# Reading a nanobody interface through its substitutions: a ribbon-helix-helix target

The target is a ribbon-helix-helix domain-containing protein from Vibrio.

Target sequence: MVGKFIFEKSSSTYIKKSRSVRVLGHTTSISLENKYWEILDEISRKENMSRGMIISKIYQEAIDNDVKINNFSSILRTVCVIYLESNQKKSV

Starting nanobody, numbered sequentially along the chain: EVQLVESGGGLVQPGGSLRLSCAASGRIRATLYKGWYRQAPGKGRELVAGIISFLDRIGYADSVKGRFTISRDNAKNTLYLQMNSLRPEDTAVYYCAFLVIVDDGGQGIVKDYWGQGTLVTVSS

The predicted pose of the binder on its target:
């Protein structure tokens, strides 16, 4: 189920990495498990968009919809899972 | 609350066509993803086609690529699946699913919603 991934607690076996990302003209620090950074890089290559631009588009959706910043990482993880799911089926 | 209502399923001969509709109602702040899934008897649910809204990305399962077309009407919050050149292996219950941002006490939260399913049978 697509939505279940975003709200279930993950295993503590994933190592988080913080990276500085330029988002909407500001540098901010985002902490995500390393697997999600790899997925964002894959999206960047396939969509021919910088990782910063991808994150900025998602961030704008969060702000436009009054989603608190503490939920932003959850939205990023959700997008990554959806992208992989579509790509994994080779339907994209 | 958000509700999804599917329609357009039915019995059709091989080579035929059907158009599925999924109407979303309720208060949605934003849609992150919407798509069609199917489940044949005794099998797991699988992706058929999906739209990642903020990337304008449309994806199809290999088994339907070239035969099915996903589309949407944003004004009516309706998702469509045009199914052409139907085959017996396309027989399944088809579900629409939306991943959306909805209101939770003044704050946006992400939730998934599913329709009830509509049966598509492709048989001589």
């Amino acid at each position: 189920m697509v939505g279940k991934f975003i709200f279930e607690k993950s295993s503590s076996t994933y190592i988080k990495k913080s990276r500085s990302v330029r988002v909407l003209g500001h540098t901010t620090s985002i902490s995500l498990e390393n697997k999600y950074w790899e997925i964002l890089d894959e999206i960047s290559r396939k969509e021919n968009m910088s990782r910063g631009m991808i994150i900025s588009k998602i961030y704008q959706e969060a702000i436009d919809n009054d989603v608190k910043i503490n939920n932003f990482s959850s939205i990023l993880r959700t997008v990554c899972v959806i992208y992989l799911e579509s790509n994994q089926k080779k339907s994209v | 609350e958000v509700q999804l209502v599917e329609s357009g399923g039915g019995l059709v001969q091989p080579g035929g066509s059907l158009r599925l509709s999924c109407a979303a109602s309720g208060r949605i702040r934003a849609t992150l993803y919407k798509g069609w899934y199917r489940q044949a008897p005794g099998k797991g649910r699988e992706l058929v086609a999906g739209i990642i809204s903020f990337l304008d990305r449309i994806g199809y399962a290999d088994s339907v690529k070239g035969r099915f077309t996903i589309s949407r009407d944003n004004a009516k919050n309706t998702l469509y699946l045009q199914m052409n050149s139907l085959r017996p292996e396309d027989t399944a219950v088809y579900y629409c699913a939306f991943l959306v941002i909805v209101d939770d006490g003044g704050q946006g939260i992400v939730k998934d919603y599913w329709g009830q399913g509509t049966l598509v049978t492709v048989s001589s």

Every structure and every verdict on binding here is computed; none comes from a laboratory measurement.

## Trial 1: Gln107→Met

Is predicted binding to the target worse or better with Gln107→Met, in CDR3, than with the parent sequence, meaning the best design so far?

Result: Neither; it is predicted to be about the same, so Gln107 stays. The substitution trades a polar amide for a greasy thioether of similar length. The model cannot place either version reliably on the target, so no contact explains the tie.

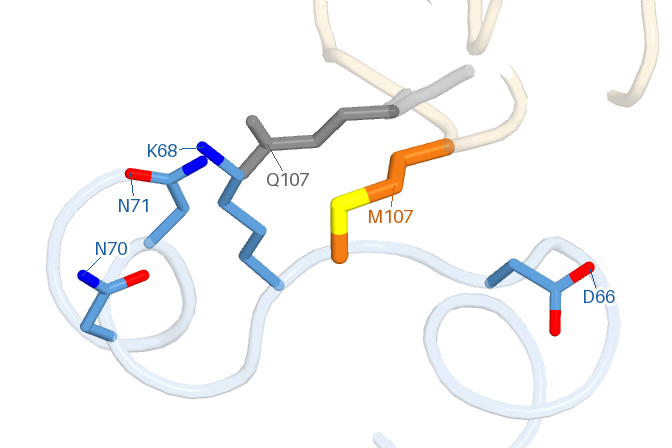
Gln107→Met in close-up, with the old side chain in gray, the new one in orange and the target's Asp66, Lys68, Asn70 and Asn71 in blue. In every panel, a dashed line is a polar contact in that particular model; the discussion ignores those that don't recur across predictions.

## Trial 2: Phe54→Leu, Gln107→Ser, Lys111→Arg

Is predicted binding better after Phe54→Leu in CDR2 with Gln107→Ser and Lys111→Arg in CDR3, or not?

Result: Not better; the model expects it to be worse, and the parent sequence is kept. Leucine is greasy like phenylalanine but has no aromatic ring, serine is shorter than glutamine, and arginine keeps lysine's positive charge. With no dependable pose before or after, the loss cannot be pinned on any one of the three.

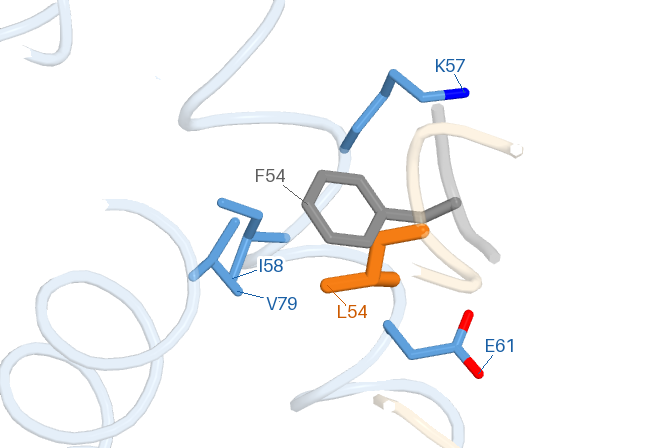
Phe54→Leu in close-up, with the target's Lys57, Ile58, Glu61 and Val79.

## Trial 3: Arg57→Thr

Would Arg57→Thr, in CDR2, tighten or loosen the predicted grip on the target?

Result: Neither, likely; the prediction is about level, and Arg57 stays. The substitution removes a long, positively charged side chain and leaves a short, neutral one. Thr57 is modelled in only light contact with the target's Glu47, Gln88 and Lys89. Arg57 has no trustworthy placement to compare, so what is given up remains unclear.

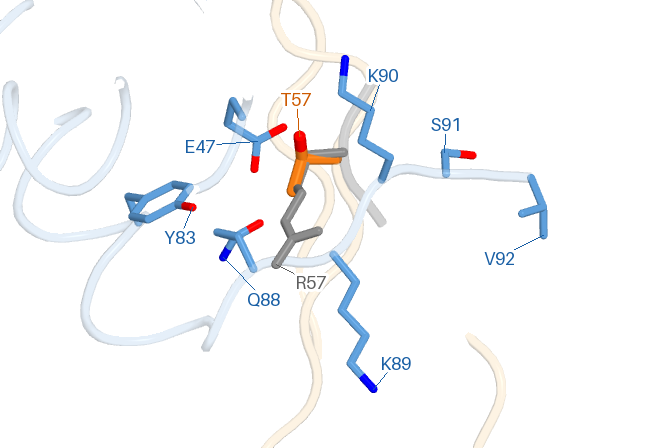
Arg57→Thr in close-up, with the target's Glu47, Tyr83, Gln88, Lys89, Lys90, Ser91 and Val92.

## Trial 4: Gly59→Trp, Gly108→Glu

Does pairing Gly59→Trp in CDR2 with Gly108→Glu in CDR3 help or hurt predicted binding?

Result: Hurts, by the model's reckoning; both glycines stay. Each substitution puts a side chain where there was none: a large aromatic one at 59 and a negatively charged one at 108. The complex is still not modelled with enough certainty to show what either one meets, or which matters more.

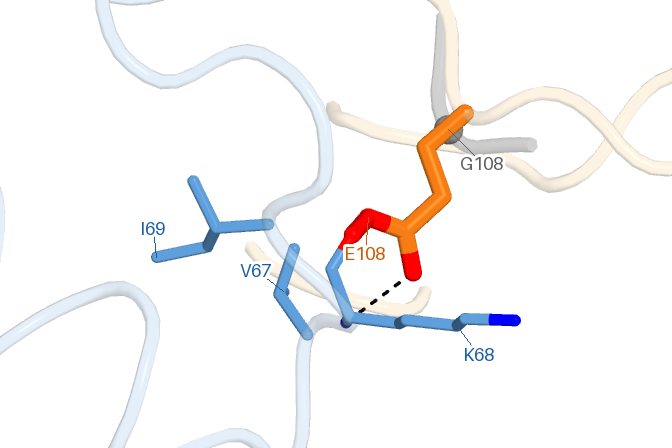
Gly108→Glu in close-up, the old binder laid onto the new pose, with the target's Val67, Lys68 and Ile69.

## Trial 5: Tyr33→Arg, Phe54→Gly, Arg57→Asn

Does the variant with Tyr33→Arg in CDR1 and Phe54→Gly and Arg57→Asn in CDR2 retain less predicted affinity for the target than the parent sequence?

Result: Yes, it is predicted to retain less, and none of the three is adopted. Together they remove two aromatic side chains and move a positive charge from position 57 to position 33. Losing that much greasy surface may be costly, but without a reliable pose this is only a guess.

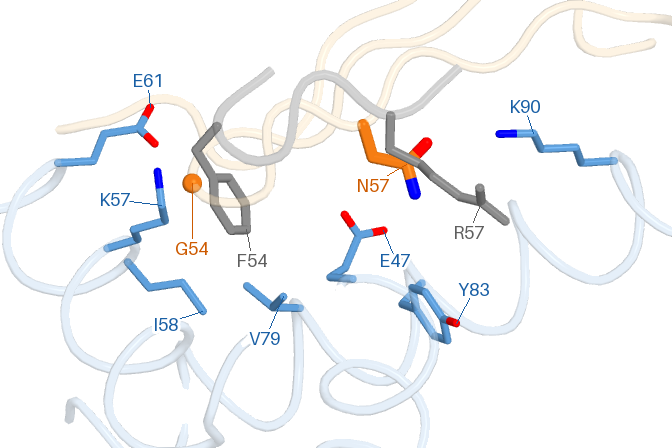
Arg57→Asn and Phe54→Gly in close-up, with the target's Glu47, Lys57, Ile58, Glu61, Val79, Tyr83 and Lys90.

## Trial 6: Gly106→Ser, Gly108→Asp, Lys111→Arg

Before I put Gly106→Ser, Gly108→Asp and Lys111→Arg, all in CDR3, on the order sheet, tell me: are they predicted to hurt binding to the target?

Result: Yes, predicted binding suffers, and the parent sequence is unchanged. Two flexible glycines gain side chains, one of them negatively charged, while position 111 keeps its positive charge. The model still settles on no clear interface, so the three effects cannot be separated.

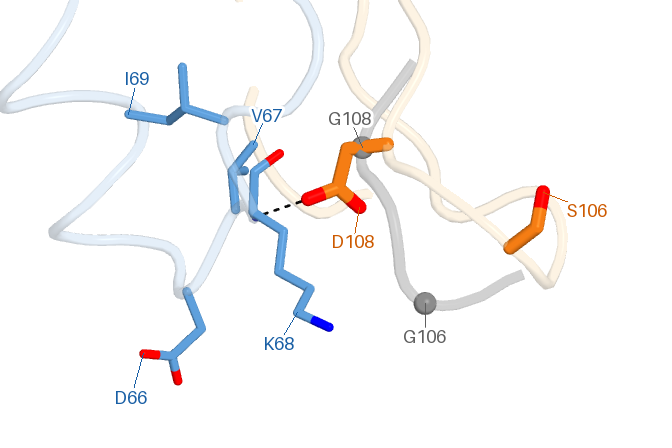
Gly108→Asp and Gly106→Ser in close-up, the old binder laid onto the new pose, with the target's Asp66, Val67, Lys68 and Ile69.

## Trial 7: Asp103→Asn

Is predicted binding to the target worse or better with Asp103→Asn, in CDR3?

Result: Better, and by a large predicted margin; Asn103 joins the parent sequence. The model now gives an interface clear enough to read. The Asn103 side chain hydrogen-bonds to the backbone of the target's Asp66 and rests against Val67, both in a loop. A likely reason is charge: asparagine is nearly the same size as aspartate but does not bring a second negative charge near Asp66.

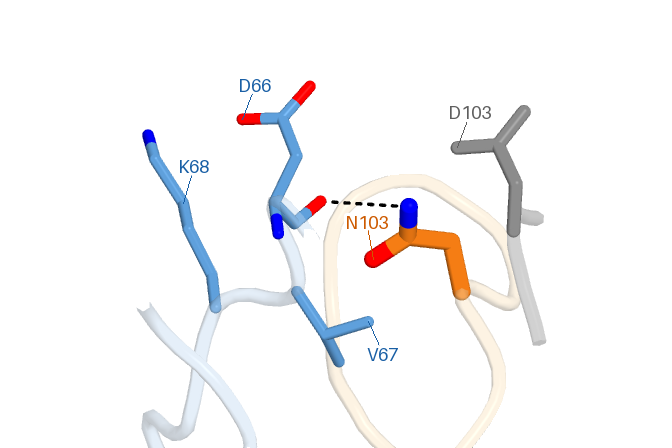
Asp103→Asn in close-up, the old binder laid onto the new pose, with the target's Asp66, Val67 and Lys68.

## Trial 8: Val110→Tyr

Is predicted binding better after Val110→Tyr, in CDR3, or not?

Result: Not better; it is predicted to be far worse, and Val110 stays. In the parent sequence, Val110 nestles against the target's Ile75 and Thr78, on a helix. With tyrosine the model loses its confident placement altogether. Probably the much larger side chain does not fit where compact valine does.

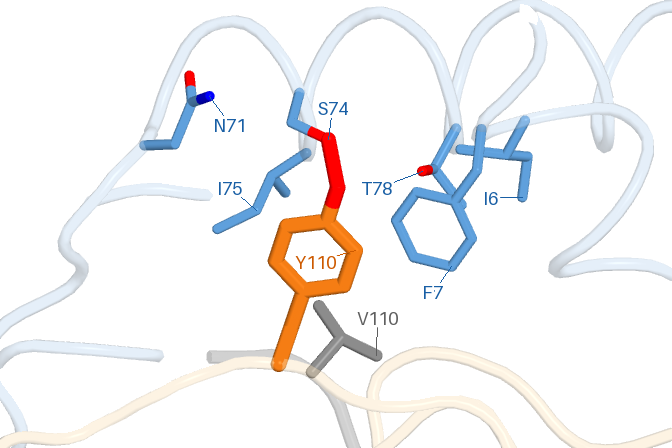
Val110→Tyr in close-up, with the target's Ile6, Phe7, Asn71, Ser74, Ile75 and Thr78.

## Trial 9: Arg29→Gly, Leu99→Ala, Asp112→Glu

Would Arg29→Gly in CDR1, with Leu99→Ala and Asp112→Glu in CDR3, tighten or loosen the predicted grip on the target?

Result: Tighten it, the model suggests; all three enter the parent sequence. That is surprising, because contacts shrink. The Arg29 side chain hydrogen-bonds to the backbone of the target's Asn65 and Asp66 and covers Val67, while Gly29 only grazes Asn65. Leu99 packs against Ile82; Ala99 hardly reaches it. Position 112 touches nothing steadily either way. Asn103 does add a side-chain hydrogen bond to the backbone of Lys68, but the contacts do not fully explain the gain, and no single substitution can claim it.

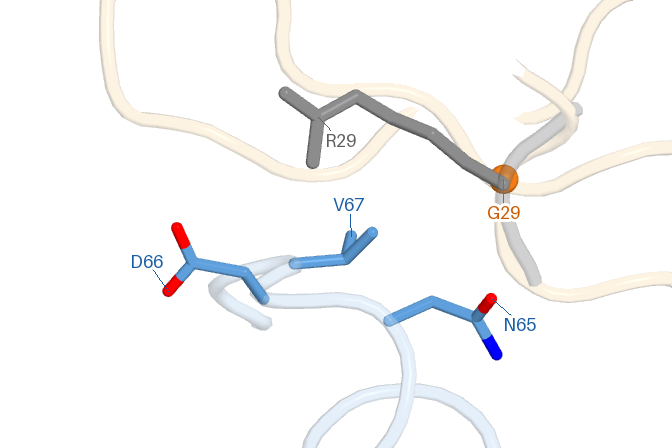
Arg29→Gly in close-up, with the target's Asn65, Asp66 and Val67.

## Trial 10: Tyr33→Asp

Does Tyr33→Asp, in CDR1, help or hurt predicted binding?

Result: Hurts, severely, according to the model; Tyr33 stays. Tyrosine lies against the target's Ile82, on a helix. Aspartate still touches Ile82, but a small, negatively charged group is presumably a poor partner for a greasy one. Elsewhere, the binder's Leu47 loses Ser86, and Phe54 swaps the target's Lys57 for Ile54.

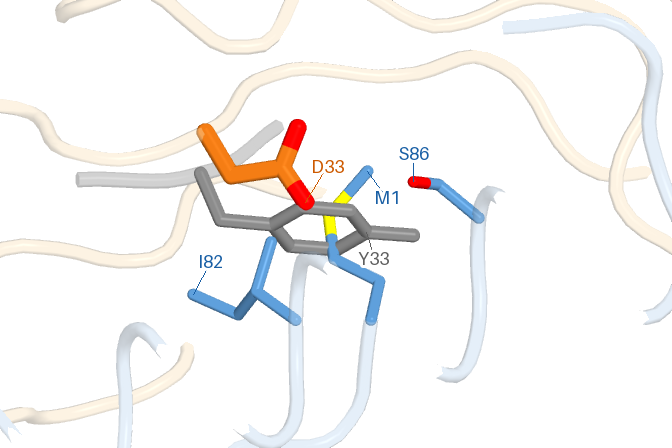
Tyr33→Asp in close-up, with the target's Met1, Ile82 and Ser86.

## Trial 11: Gly106→Ser

Does the Gly106→Ser variant, changed in CDR3, retain less predicted affinity for the target than the parent sequence?

Result: No, it is predicted to retain about the same, and Gly106 stays. The contact at this position is a hydrogen bond from the binder's backbone to the target's Asn70, and it survives the substitution. That fits the tie: serine is small, and the bond does not depend on a side chain at 106.

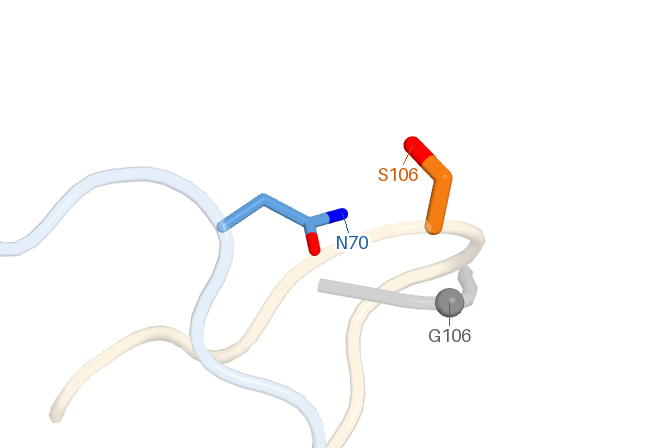
Gly106→Ser in close-up, with the target's Asn70.

## Trial 12: Gly29→Tyr, Ile58→Leu

Before I put Gly29→Tyr in CDR1 and Ile58→Leu in CDR2 on the order sheet, tell me: are they predicted to hurt binding to the target?

Result: Yes, predicted binding suffers badly, and neither is kept. Tyr29 gains contacts, with a backbone hydrogen bond to the target's Asn65 and packing on Val67, whereas Gly29 only brushes Asn65. The binder's Ile58 has a slight contact with Ser91 that Leu58 loses. But the whole pose shifts, and Asn103 gives up its hydrogen bonds to the backbone of Asp66 and Lys68. Bulk at 29 may force that shift, though the pairing leaves this open.

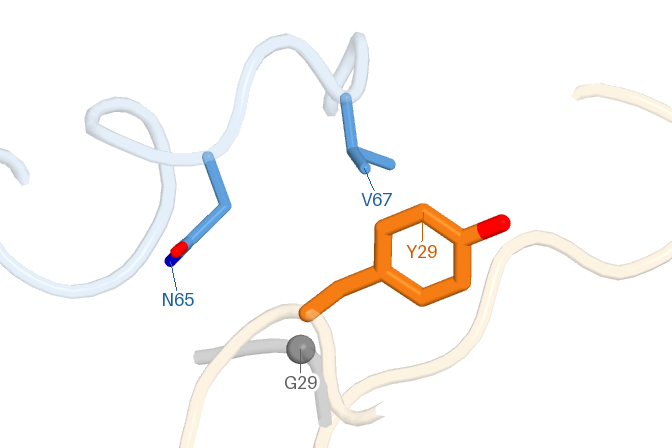
Gly29→Tyr in close-up, with the target's Asn65 and Val67.

## Trial 13: Ile101→Phe

Is predicted binding to the target worse or better with Ile101→Phe, in CDR3?

Result: Worse, by a wide predicted margin; Ile101 stays. Isoleucine packs on the target's Val67 and Ile75. Phenylalanine covers those and adds Ala62 and Ile69, so local contact grows. Meanwhile the binder's Leu32 loses Val79 and Phe54 loses Lys57. The larger ring perhaps disturbs its neighbours' fit.

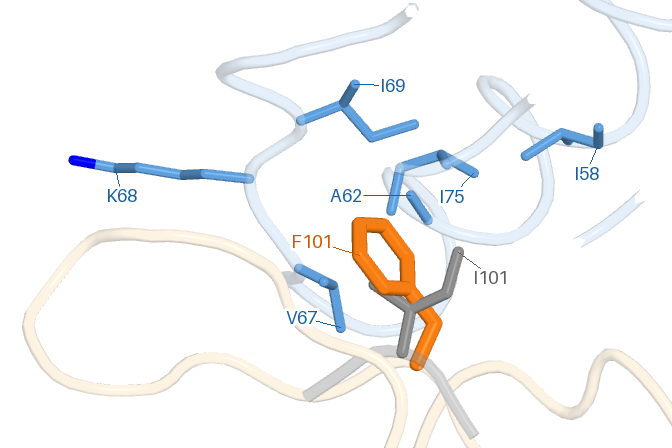
Ile101→Phe in close-up, with the target's Ile58, Ala62, Val67, Lys68, Ile69 and Ile75.

## Trial 14: Arg57→Trp, Gly59→Gln

Is predicted binding better after Arg57→Trp and Gly59→Gln, both in CDR2, or not?

Result: Not better; it is predicted to be far worse, and Arg57 and Gly59 stay. Arg57 forms a salt bridge with the target's Glu47, though it also sits near the like-charged Lys90. Trp57 packs on Gln88 instead. Gln59 leans on Ser86, where Gly59 barely makes contact. Uncharged tryptophan cannot replace the salt bridge, a plausible part of the loss, but Gln59 may contribute too.

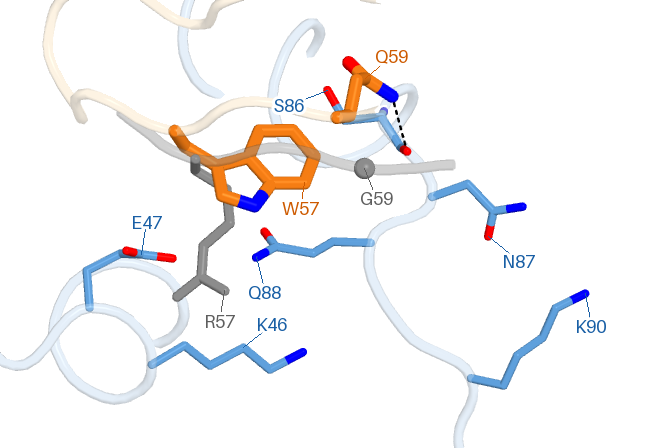
Arg57→Trp and Gly59→Gln in close-up, with the target's Lys46, Glu47, Ser86, Asn87, Gln88 and Lys90.

## Trial 15: Gly29→Ser, Tyr33→His

Would Gly29→Ser and Tyr33→His, both in CDR1, tighten or loosen the predicted grip on the target?

Result: Neither, likely; the prediction is about even, and the parent sequence stands. Ser29 makes only light contact with the target's Asn65 and Val67, much as Gly29 does with Asn65. His33 keeps Tyr33's packing on Ile82, perhaps because it too is a flat aromatic. Ile101 loses its contact with Val67, without a clear predicted penalty.

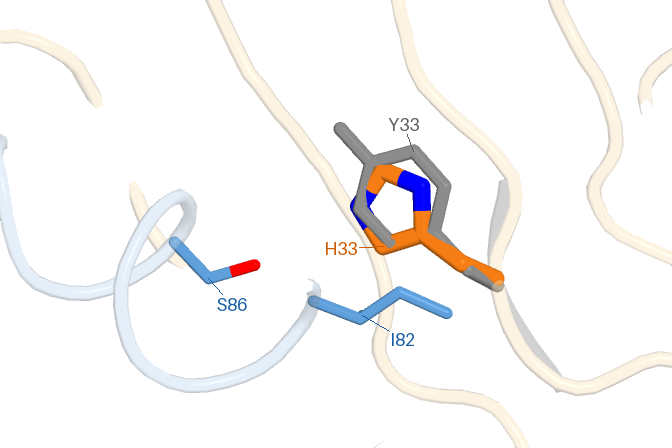
Tyr33→His in close-up, with the target's Ile82 and Ser86.

## Trial 16: Arg27→Leu, Gly29→Arg, Val102→Leu

Does combining Arg27→Leu and Gly29→Arg in CDR1 with Val102→Leu in CDR3 help or hurt predicted binding?

Result: Hurts, in the model's view; none is adopted. Arg29 regains a side-chain hydrogen bond to the backbone of the target's Asn65 and packs on Val67. Leu27 loses Arg27's faint contacts with Asn65 and Asp66, while position 102 grazes Val67 either way. Ile101 loses both Val67 and Ile75, and Asn103 loses its bond to Asp66. Those losses may outweigh the gains at 29, but the three substitutions cannot be untangled.

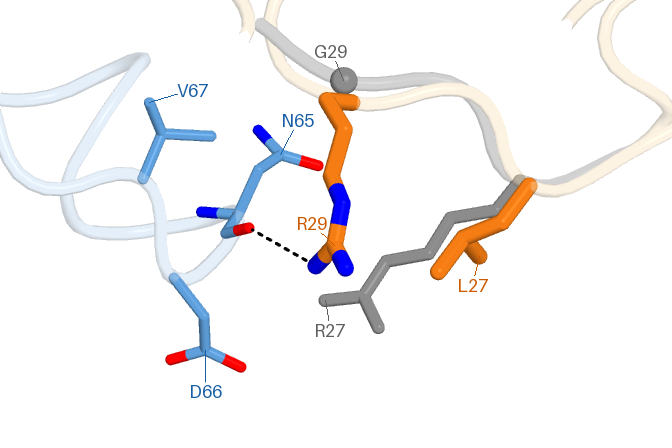
Gly29→Arg and Arg27→Leu in close-up, with the target's Asn65, Asp66 and Val67.

## Trial 17: Thr31→Val, Gly108→Ser

Does the variant with Thr31→Val in CDR1 and Gly108→Ser in CDR3 retain less predicted affinity for the target than the parent sequence?

Result: No, it is predicted to hold more, and both join the parent sequence. Position 31 only skims the target's Glu61 before and after. Gly108 shares a backbone-to-backbone hydrogen bond with Lys68. Ser108 instead packs on Ile69 and hydrogen-bonds with Asn70 and the backbone of Asn71, while Asn103 loses Asp66 and Val67. A small polar side chain plausibly suits this polar stretch of loop, though Val31 is not ruled out as a contributor.

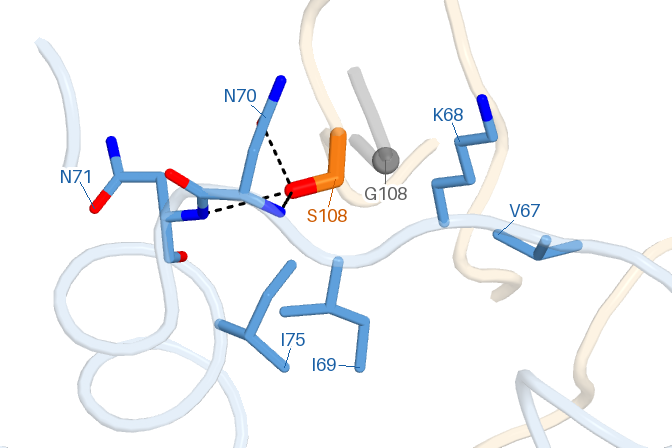
Gly108→Ser in close-up, with the target's Val67, Lys68, Ile69, Asn70, Asn71 and Ile75.

## Trial 18: Leu32→Glu, Tyr33→Thr, Ser108→Ile

Before I put Leu32→Glu and Tyr33→Thr in CDR1 and Ser108→Ile in CDR3 on the order sheet, tell me: are they predicted to hurt binding to the target?

Result: Yes, predicted binding suffers heavily, and all three are dropped. Leu32 packs on the target's Ile58 and Val79; Glu32 sits near Glu61, where like charges should repel. Thr33 barely meets Ile82, which Tyr33 covers. Ile108 trades the hydrogen bonds to Asn70 and Asn71 for packing on Ser74, Ile75 and Thr78, and the pose shifts. How the damage divides is unknown.

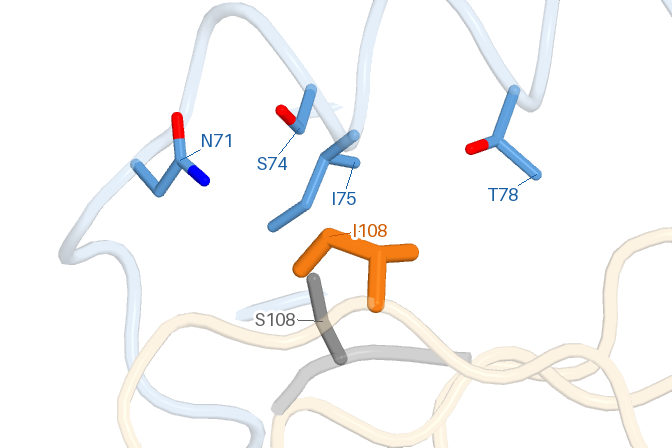
Ser108→Ile in close-up, the old binder laid onto the new pose, with the target's Asn71, Ser74, Ile75 and Thr78.

## Trial 19: Asn103→Gln, Ser108→Leu, Glu112→Val

Is predicted binding to the target worse or better with Asn103→Gln, Ser108→Leu and Glu112→Val, all in CDR3?

Result: Worse, and far worse by prediction; the parent sequence remains. Asn103 packs on the target's Lys68 and its side chain hydrogen-bonds to that residue's backbone; the longer Gln103 makes no steady contact. Leu108 packs on Val67, Ile69 and Ile75 but forfeits Ser108's hydrogen bonds. Position 112 touches nothing either way. Lost polar contacts are a reasonable suspect, shared between 103 and 108.

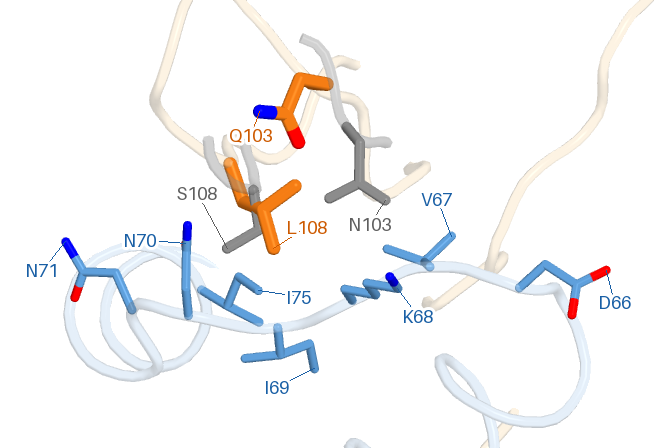
Ser108→Leu and Asn103→Gln in close-up, with the target's Asp66, Val67, Lys68, Ile69, Asn70, Asn71 and Ile75.

## The final design: Arg29→Gly, Thr31→Val, Leu99→Ala, Asp103→Asn, Gly108→Ser, Asp112→Glu

Which sequence is the overall best? The parent sequence left after the last trial, carrying these six substitutions. It is predicted to bind far better than the starting nanobody, and its modelled interface is moderately confident.

Final sequence: EVQLVESGGGLVQPGGSLRLSCAASGRIGAVLYKGWYRQAPGKGRELVAGIISFLDRIGYADSVKGRFTISRDNAKNTLYLQMNSLRPEDTAVYYCAFAVIVNDGGQSIVKEYWGQGTLVTVSS

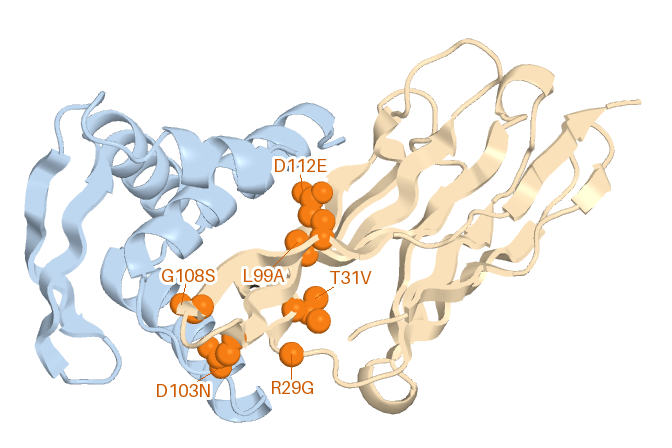
The whole final complex, with the target in pale blue, the binder in pale orange and the side chains that differ from the start as orange spheres.

## What does this target want from a binder?

The predictions favor a greasy patch against the target's helices and small polar groups against its loop at residues 66 to 71.

For the helices, they favor an aromatic at 33: Tyr works and His is tolerated, while Asp alone is strongly disfavored. Leu32, Ile52, Phe54 and Leu55 supply more greasy contact, although 52 and 55 are never varied. In CDR3, Ile101 and Val110 fit better than Phe and Tyr, so more bulk is not automatically better.

For the loop, Asn103 is the clearest lesson, strongly favored over Asp. Ser108 looks good for its hydrogen bonds, but it arrives with Val31, and the greasy replacements at 108 fail only in company. Position 106 accepts Gly or Ser, since its backbone makes the contact.

At 57, arginine can pair with the target's Glu47. Its value is uncertain: Thr scores level before a clear pose exists, and Trp fails only alongside Gln59. At 29, Gly or Ser seems safer than Tyr or Arg, again judged from combinations.

What is best avoided? By these predictions, a negative charge at 33 or 103, oversized side chains at 101 or 110, and trust in contact gains alone: several variants add contacts locally and are still predicted to bind worse.